Edits to an antibody Fv against the Fe-S cluster assembly protein HesB

An isoleucine marks the middle of this site on HesB, an Fe-S cluster assembly protein from Nocardioides. It lies on a strand whose backbone pairs with the antibody's CDR-H3 loop, with a helix and loops nearby. All structures and effects described here come from a prediction model and may not reflect real binding.

Target, possibly one domain of the protein: MLTMTENARDILRKIPDQPDQPAGAGLRIARSRGSRSTFTTALADAPRRGDEIVDHDGARVFLGPVAARRFTDARLDARTDVVGRIQFVVKHGS

Starting Fv: VH: EVQLVQSGAELKKPGESLKISCKASGYDFDLYTIVWVRQMPGEGLEWMGSINPAESITRYSLSFEGRVTFSVDKSTTTAYLQWSSLKVSDSAIYYCAREPAIISPDNRFQPWGQGTLVTVSS VL: DIVMTQSPSSLSASVGDRVTITCRASQSISSFLNWYQQKPGKAPKVLIYAASSLQSGIPSRFSGSGSGSHFTLTISSLQPEDFATYYCQELYNLYHSTFGQGTKVEIK

Modelled complex:
């Protein structure tokens, strides 16, 4: 099961509350096309068919089928980088 | 409604200081960066840099670093662009725009402010 | 820095024509490319994001394609209200963003 840090949950809970975002919006994690075995993260209006949905009190993550298998025991975090951007990082447990 | 409303046109002389504003409303100010874009008369769009209001982290284009300062007032959800000493070559339209702070391939500048015309002449 | 080059710099076309504008990046930017429209005296507005995704509220005659370093904006049937300047923008660089120089589209 994918877990989330408090910082990741706090940010993701705010996404569907933004007036130009759908109420079902969340972060989608899926296999990146055309790139080495990498995954992309992107805001999405809704899950796609076949996505696994992880919802921690309104913090929503949509896992594509490959991501759902890959990140079973992983932890999602959010970090603000040196240029003021928020990056989501997924790490496997210890 | 998500809006960015900019301060009115400015007529200034070389050497004067100037601070123009971009008032944000209708969204969570801390989830988005404010970007500044210059458009010189008859020319294209030029990215000047951005500010993350949550931590006041700034990033300047190399062409503008040391020339301008970005700031925010979180209590009024207002971003500012300022010059300490204007030049005639600073005459342009200056836009603010909003970009999500979350890195995503879907990111774009939306909405834009209406622009502030700055004219610097002797 | 990533250099974004649009072509043509300007074009003139008739209502109903298919119009194609290209944007080339000096390095691969994956699909991190947006298209904006700016009408005289107005702020830009987004048409296309992520290379090919149509912004809500934009007519379906606008489409975007490409990935890597070559991108195309297409207007399938030019309308009088499409008189404007069009800009591509890369959002691949985390420290920077770059606009193309613009393409002015004139009707007639």
């Amino acid at each position: 099961m994918l877990t989330m840090t408090e910082n990741a949950r706090d940010i993701l809970r705010k996404i569907p509350d933004q007036p130009d975002q759908p109420a079902g919006a969340g972060l989608r994690i899926a296999r990146s096309r055309g790139s080495r075995s990498t995954f992309t993260t992107a805001l999405a209006d809704a899950p796609r068919r076949g996505d696994e949905i992880v919802d921690h009190d309104g913090a929503r993550v949509f896992l594509g089928p490959v991501a759902a298998r890959r990140f079973t025991d992983a932890r999602l975090d959010a970090r603000t980088d040196v240029v003021g951007r928020i990056q989501f990082v997924v790490k496997h447990g210890s | 409604e998500v809006q960015l409303v900019q301060s009115g046109a400015e007529l200034k002389k070389p050497g004067e200081s100037l601070k123009i504003s971009c008032k944000a409303s209708g969204y969570d100010f801390d989830l988005y960066t404010i970007v500044w874009v210059r458009q010189m008369p008859g020319e294209g769009l030029e990215w000047m840099g951005s500010i993350n209001p949550a931590e006041s982290i700034t990033r300047y284009s190399l062409s503008f670093e040391g020339r301008v300062t970005f700031s925010v007032d979180k209590s009024t959800t207002t971003a500012y662009l300022q010059w300490s000493s204007l030049k005639v070559s600073d005459s342009a339209i200056y836009y603010c725009a909003r970009e999500p702070a979350i890195i995503s391939p879907d990111n774009r500048f939306q909405p834009w402010g209406q622009g502030t015309l700055v004219t610097v002449s002797s | 820095d990533i250099v974004m080059t649009q072509s043509p710099s300007s074009l003139s076309a008739s209502v109903g024509d298919r119009v194609t504008i290209t944007c080339r990046a000096s390095q691969s930017i994956s699909s991190f490319l947006n298209w904006y429209q700016q009408k005289p005296g107005k702020a830009p507005k987004v048409l296309i994001y992520a290379a090919s995704s149509l912004q809500s509220g934009i007519p379906s005659r606008f489409s975007g394609s490409g990935s890597g370093s070559h991108f195309t904006l297409t207007i399938s049937s030019l309308q009088p209200e499409d008189f404007a300047t069009y800009y591509c923008q890369e959002l691949y660089n985390l420290y920077h963003s770059t606009f193309g120089q613009g393409t002015k589209v004139e009707i007639k």

Numbering is sequential along each chain and follows no antibody scheme. Binder residues are marked heavy or light, and all others belong to the target. Each candidate is compared with the working design, the best so far.

Candidate 1. Heavy p.Ile103Trp, in CDR-H3, is predicted to weaken the interaction with the target. The isoleucine rests against Arg85 and Gln87 and forms a backbone hydrogen bond with Ile86. The bulkier indole may crowd this strand, but the model cannot place the variant reliably.

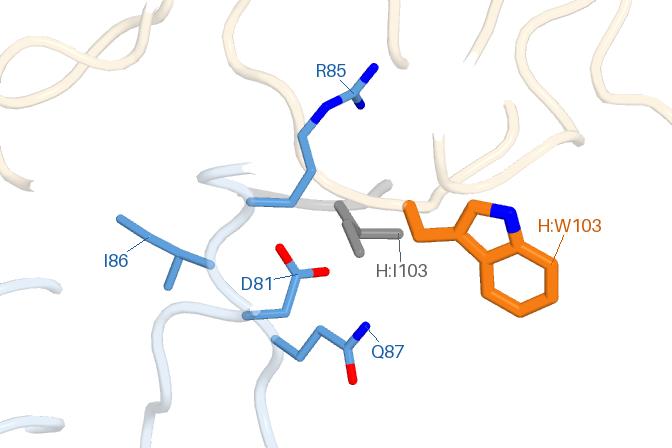
Heavy p.Ile103Trp overlaid on the earlier pose near Arg85, Ile86 and Gln87, with the old side chain gray, the new one orange and target residues blue. In every panel, a dashed line is a polar contact in that particular model; some don't hold up in repeat predictions, and the text doesn't count them.

Candidate 2. Heavy p.Ile102Asn, in CDR-H3, yields a much looser binder in the model. The isoleucine sits among Leu43, Ile86 and Phe88, and no dependable pose emerges with asparagine. A polar amide is probably costly to bury among these hydrophobic side chains.

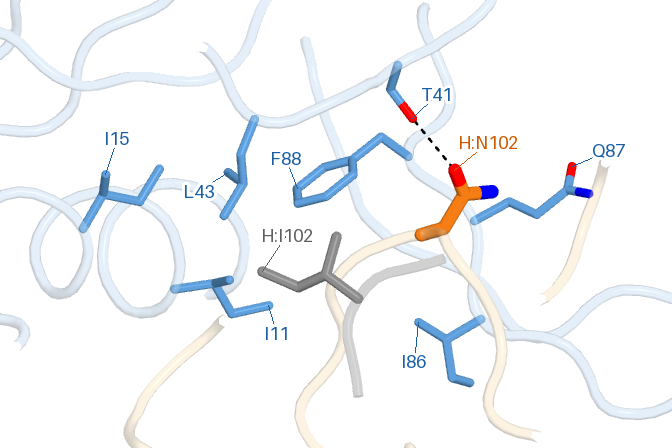
Heavy p.Ile102Asn with Leu43, Ile86 and Phe88.

Candidate 3. Against the working design, heavy p.Glu55Asp is predicted to make a far poorer binder. The CDR-H2 glutamate lies against Thr80, while the variant's placement is uncertain. Aspartate keeps the charge but is one methylene shorter, so it may lose the reach this contact needs.

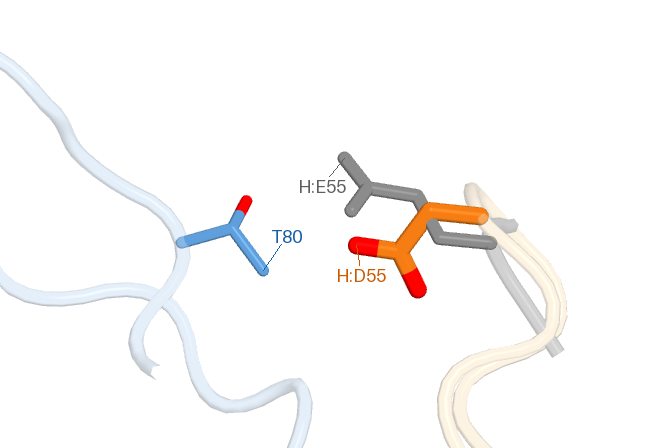
Heavy p.Glu55Asp beside Thr80.

Candidate 4. Heavy p.Glu55Gln is predicted to strengthen the interaction. Glutamine only grazes Thr80, so added packing does not explain the gain. Together with the aspartate result, this suggests that the position prefers glutamate's length without its charge. The edit enters the working design.

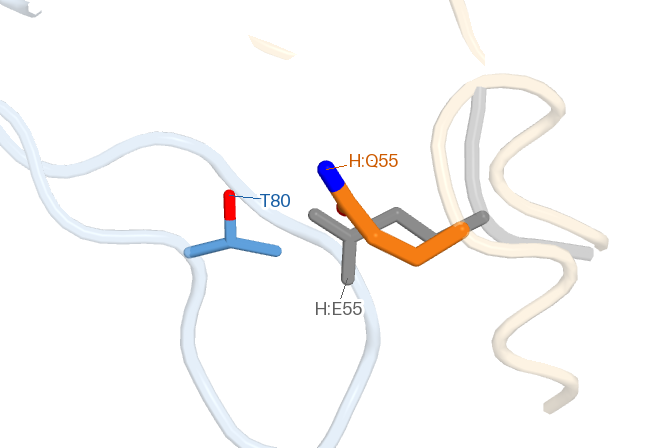
Heavy p.Glu55Gln beside Thr80.

Candidate 5. Heavy p.Ile103Trp, applied to the updated design, yields about the same predicted binding. Tryptophan keeps the Arg85 contact and the backbone bond to Ile86 but gives up Gln87. Heavy Gln55 gains a hydrogen bond to Thr80 and light Leu94 settles against Val83, while heavy Pro105 leaves Ala42. These changes may offset one another, and the edit is not kept.

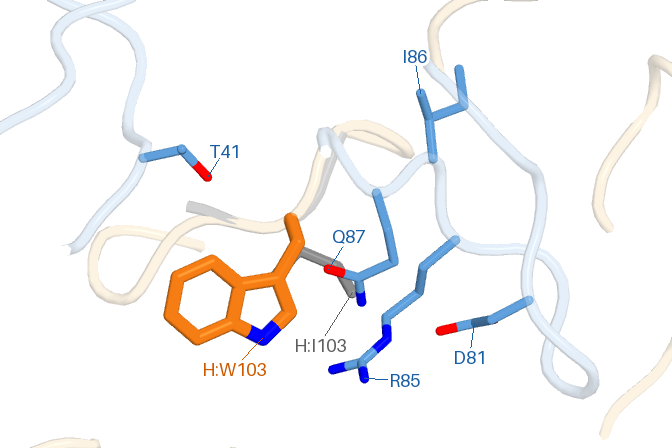
Heavy p.Ile103Trp with Arg85, Ile86 and Gln87.

Candidate 6. Light p.Leu94Lys, in CDR-L3, is predicted to make a far better binder. Leucine only skims Arg36, Val83 and Arg85, whereas lysine packs against the last two, and heavy Ile103 adds a contact with Ile86. Lysine forms no salt bridge, so the likely benefit is a long, flexible stem that can lie along this surface. The edit joins heavy Gln55 in the working design.

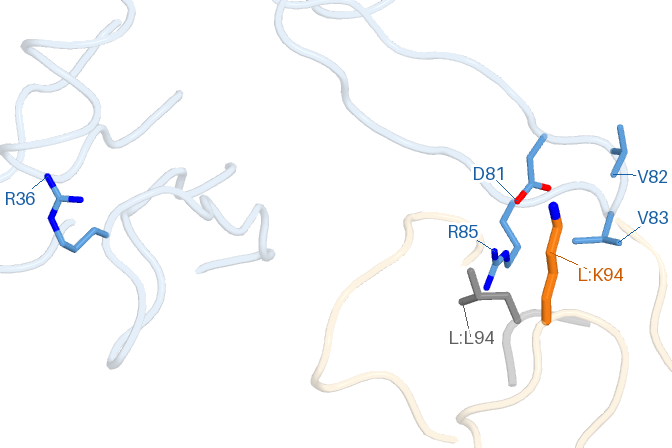
Light p.Leu94Lys with Arg36, Val83 and Arg85.

Candidate 7. Heavy p.Phe109Asn, in CDR-H3, weakens the modelled interaction. Neither residue makes a lasting contact with the target, so the contacts leave the result unexplained. The aromatic ring may support the loop from within the antibody.

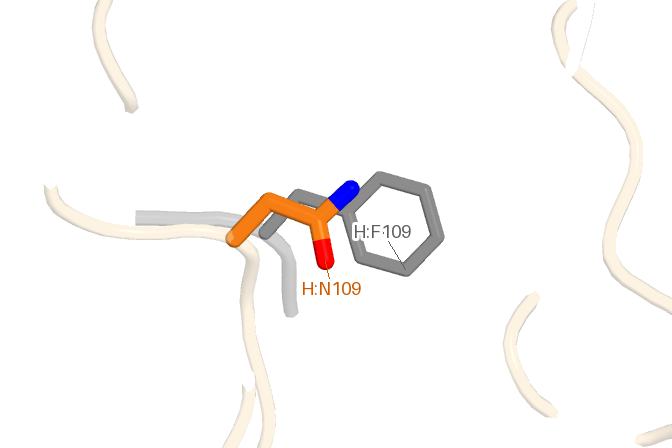
Heavy p.Phe109Asn, with no target residue close enough to be drawn.

Candidate 8. Heavy p.Ile103Trp, now alongside light Lys94, yields a looser predicted binder. Tryptophan retains Arg85, Gln87 and the backbone bond but no longer packs against Ile86. Heavy Ser104 loses its hydrogen bond to the Leu43 backbone, and heavy Pro105 loses Ala42. Across the three backgrounds, the indole seems at best tolerated, perhaps because it displaces the adjoining loop.

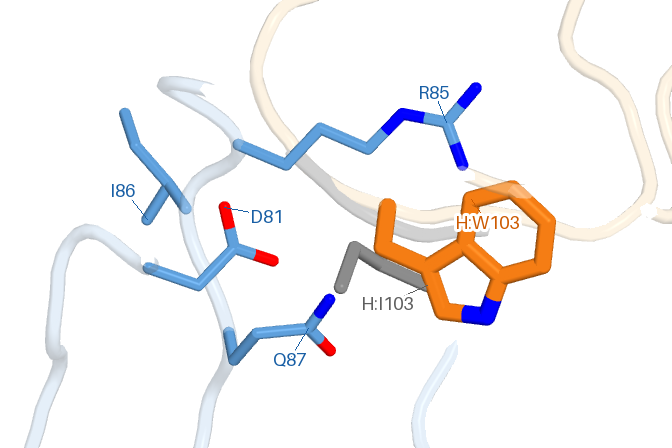
Heavy p.Ile103Trp with Asp81, Arg85, Ile86 and Gln87.

Candidate 9. Heavy p.Thr33Leu, in CDR-H1, is expected to leave binding essentially unchanged. Threonine brushes Gly84, and leucine brushes both Gly84 and Arg85. The larger side chain apparently fits without gaining useful packing, and threonine stays.

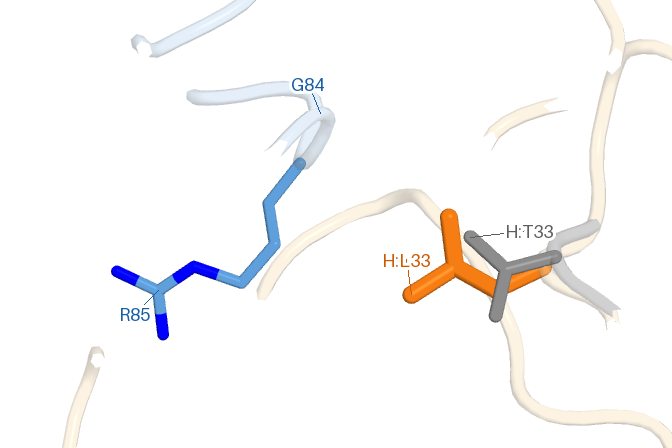
Heavy p.Thr33Leu near Gly84 and Arg85.

Candidate 10. Heavy p.Leu31Gln, in CDR-H1, is predicted to weaken the interaction sharply. Leucine lies against Lys14 and Gln18, and the variant has no well-defined pose. Both partners have polar tips, but their hydrocarbon stems probably favor a nonpolar neighbor.

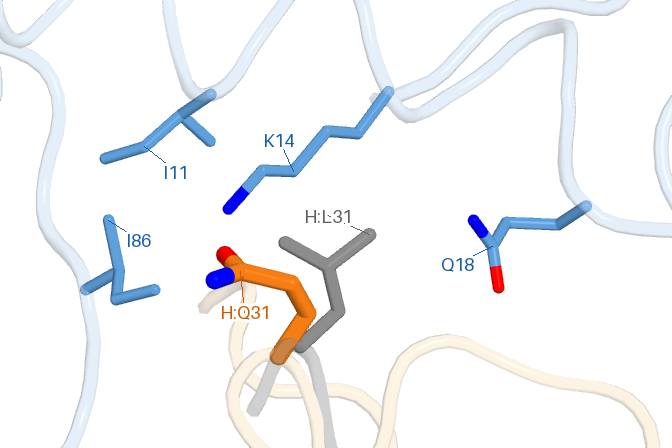
Heavy p.Leu31Gln overlaid on the earlier pose near Lys14 and Gln18.

Candidate 11. Heavy p.Arg98Asp, at the base of CDR-H3, yields a much looser binder in the model. Arginine forms a salt bridge with Asp20, whereas aspartate makes no stable contact and would be expected to repel it. Heavy Ile102 also loses Ile15, heavy Ser104 loses Leu43 and light Lys94 loses Val83, suggesting that the charge pair helps seat the whole interface.

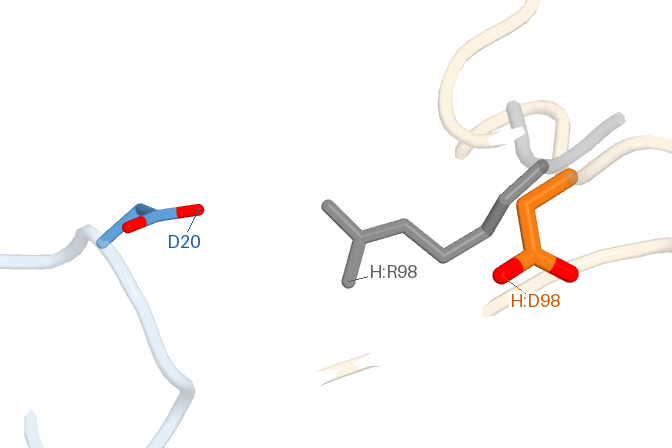
Heavy p.Arg98Asp near Asp20.

Candidate 12. Heavy p.Ile102Met is predicted to make a far poorer binder. In the working design, the isoleucine reaches Ile11 and Ile15 on the helix as well as Leu43, Ile86 and Phe88. Methionine loses Ile11 and Ile86, and contacts from heavy Ile103, heavy Ser104 and light Lys94 also lapse. Hydrophobicity alone appears insufficient, as an unbranched chain may fill this pocket poorly.

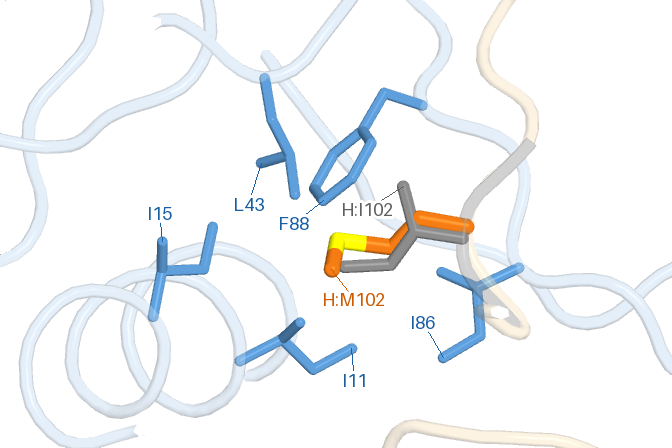
Heavy p.Ile102Met among Ile11, Ile15, Leu43, Ile86 and Phe88.

Candidate 13. Heavy p.Asp28Gly, in CDR-H1, weakens the predicted interaction. Glycine keeps the backbone hydrogen bond to Gln18 but cannot keep aspartate's salt bridge with Lys14. Heavy Asp30 takes over that pairing, while heavy Ser104 loses its bond to Leu43. The replacement bridge seems not to compensate, and glycine may also loosen the loop.

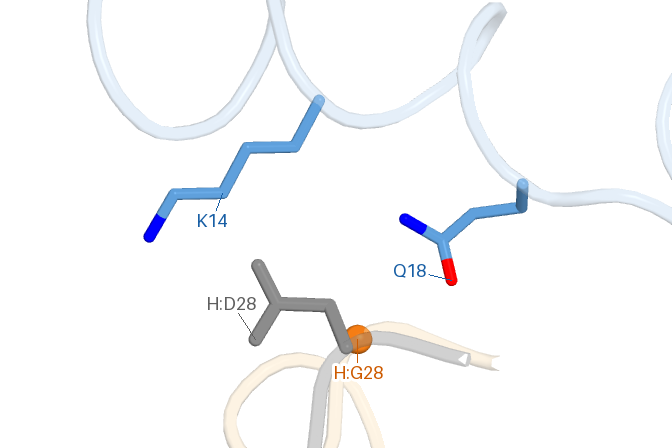
Heavy p.Asp28Gly with Lys14 and Gln18.

Candidate 14. Heavy p.Leu31Asp yields a much looser predicted binder. Leucine's contacts with Lys14 and Gln18 give way to an uncertain pose. Although a carboxylate could in principle pair with Lys14, the result agrees with the glutamine variant in suggesting a need for nonpolar packing.

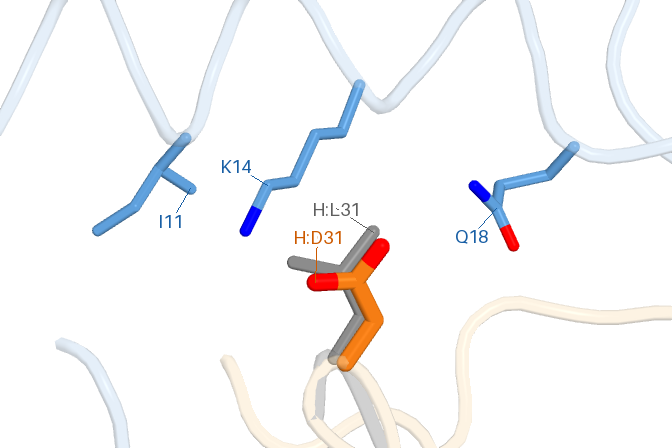
Heavy p.Leu31Asp overlaid on the earlier pose near Lys14 and Gln18.

Candidate 15. Heavy p.Tyr27Lys, in CDR-H1, is expected to make a poorer binder. Tyrosine lightly touches Gln18 and Pro19, and lysine holds no contact. Heavy Val2, heavy Asp30 and heavy Leu31 gain contacts with Asp20, Lys14 and Ile15, respectively. However, heavy Asp28 loses its bond to Gln18, heavy Ile102 loses Ile15 and heavy Ser104 loses Leu43. This reshuffling suggests that the ring helps shape the loop.

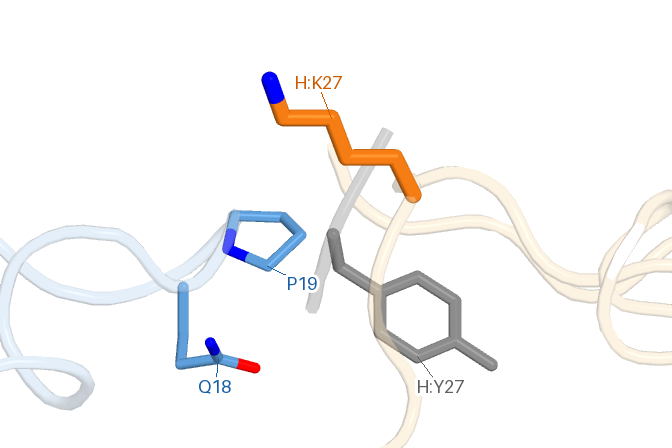
Heavy p.Tyr27Lys near Gln18 and Pro19.

Candidate 16. Heavy p.Leu31Ile leaves the modelled interaction about the same. Isoleucine lies against Lys14 and Gln18, as leucine does. Given the two polar variants, hydrophobic character seems to matter more here than exact branching. Leucine is retained.

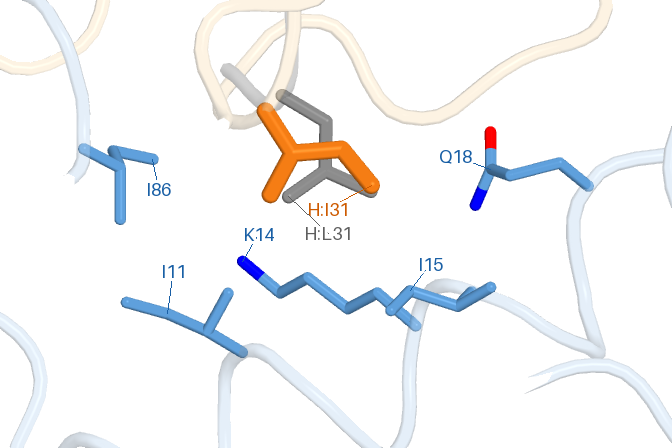
Heavy p.Leu31Ile with Lys14, Ile15 and Gln18.

Candidate 17. Heavy p.Ile102Leu yields a much looser binder in the model. Leucine keeps Leu43, Ile86 and Phe88 but misses Ile11 and Ile15, and heavy Ser104 loses its hydrogen bond to Leu43. Since the two residues are isomers, shape is the likely cause: isoleucine's branch near the backbone may let it span helix and strands.

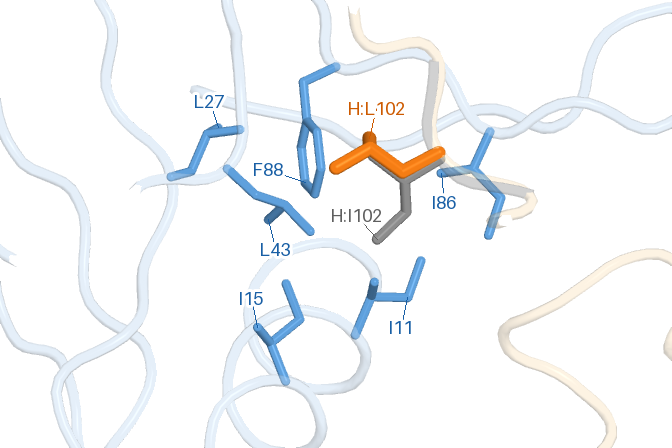
Heavy p.Ile102Leu among Ile11, Ile15, Leu43, Ile86 and Phe88.

Candidate 18. Light p.Lys94Trp is predicted to make a far poorer binder. Lysine's packing against Val83 and Arg85 is replaced by a backbone hydrogen bond to Arg85, and heavy Ile103 loses its packing against Ile86. Heavy Glu99 gains a salt bridge with Arg85, heavy Pro100 a backbone bond to it, and light Tyr95 a hydrogen bond to Asp81. These polar gains apparently do not repay the packing that the slender lysine provides.

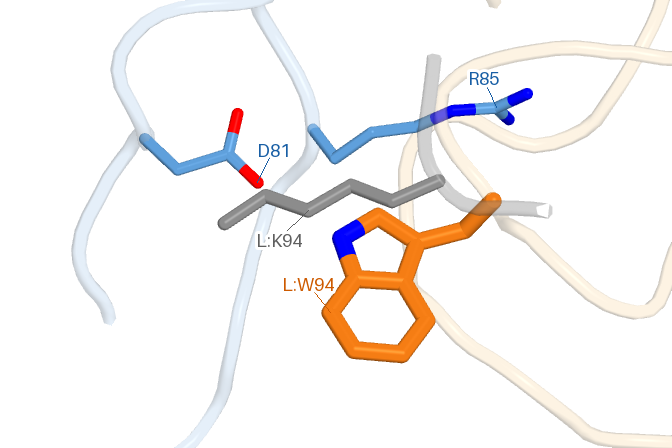
Light p.Lys94Trp near Asp81 and Arg85, with the earlier binder overlaid on the new pose.

The best design overall is candidate 6, which carries heavy p.Glu55Gln and light p.Leu94Lys. It is predicted to bind far better than the starting Fv, with moderate confidence in the modelled interface.

Final Fv: VH: EVQLVQSGAELKKPGESLKISCKASGYDFDLYTIVWVRQMPGEGLEWMGSINPAQSITRYSLSFEGRVTFSVDKSTTTAYLQWSSLKVSDSAIYYCAREPAIISPDNRFQPWGQGTLVTVSS VL: DIVMTQSPSSLSASVGDRVTITCRASQSISSFLNWYQQKPGKAPKVLIYAASSLQSGIPSRFSGSGSGSHFTLTISSLQPEDFATYYCQELYNKYHSTFGQGTKVEIK

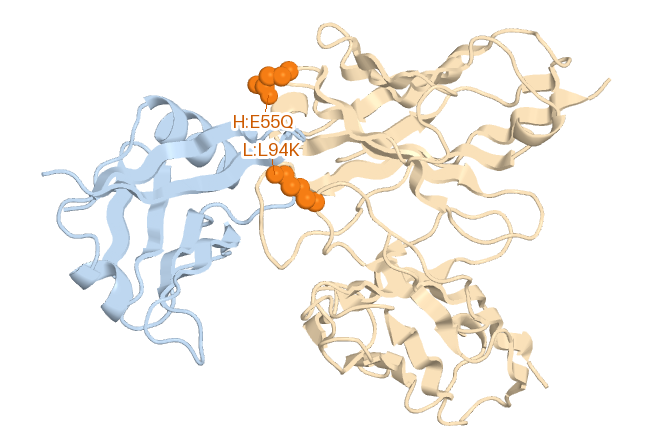
The final complex, with the target pale blue, the binder pale orange and the side chains from heavy p.Glu55Gln and light p.Leu94Lys as orange spheres.

The predictions favor a binder that places heavy Ile102 in the pocket formed by Ile11, Ile15, Leu43, Ile86 and Phe88, flanked by backbone bonds from heavy Ala101 and heavy Ile103 to Ile86. On the helix side, they favor a branched hydrophobe at heavy 31 against Lys14 and Gln18, an aspartate at heavy 28 for Lys14, and an arginine at heavy 98 for Asp20. On the other side, they favor a neutral glutamine at heavy 55 beside Thr80 and a long, flexible lysine at light 94 along Val83 and Arg85.

They disfavor polar side chains at heavy 31, aspartate at heavy 55 or 98, and even close hydrophobic substitutes at heavy 102. Tryptophan offers no predicted gain at heavy 103 and is costly at light 94. The aromatic rings at heavy 27 and 109 appear worth keeping, although they make little or no contact with the target.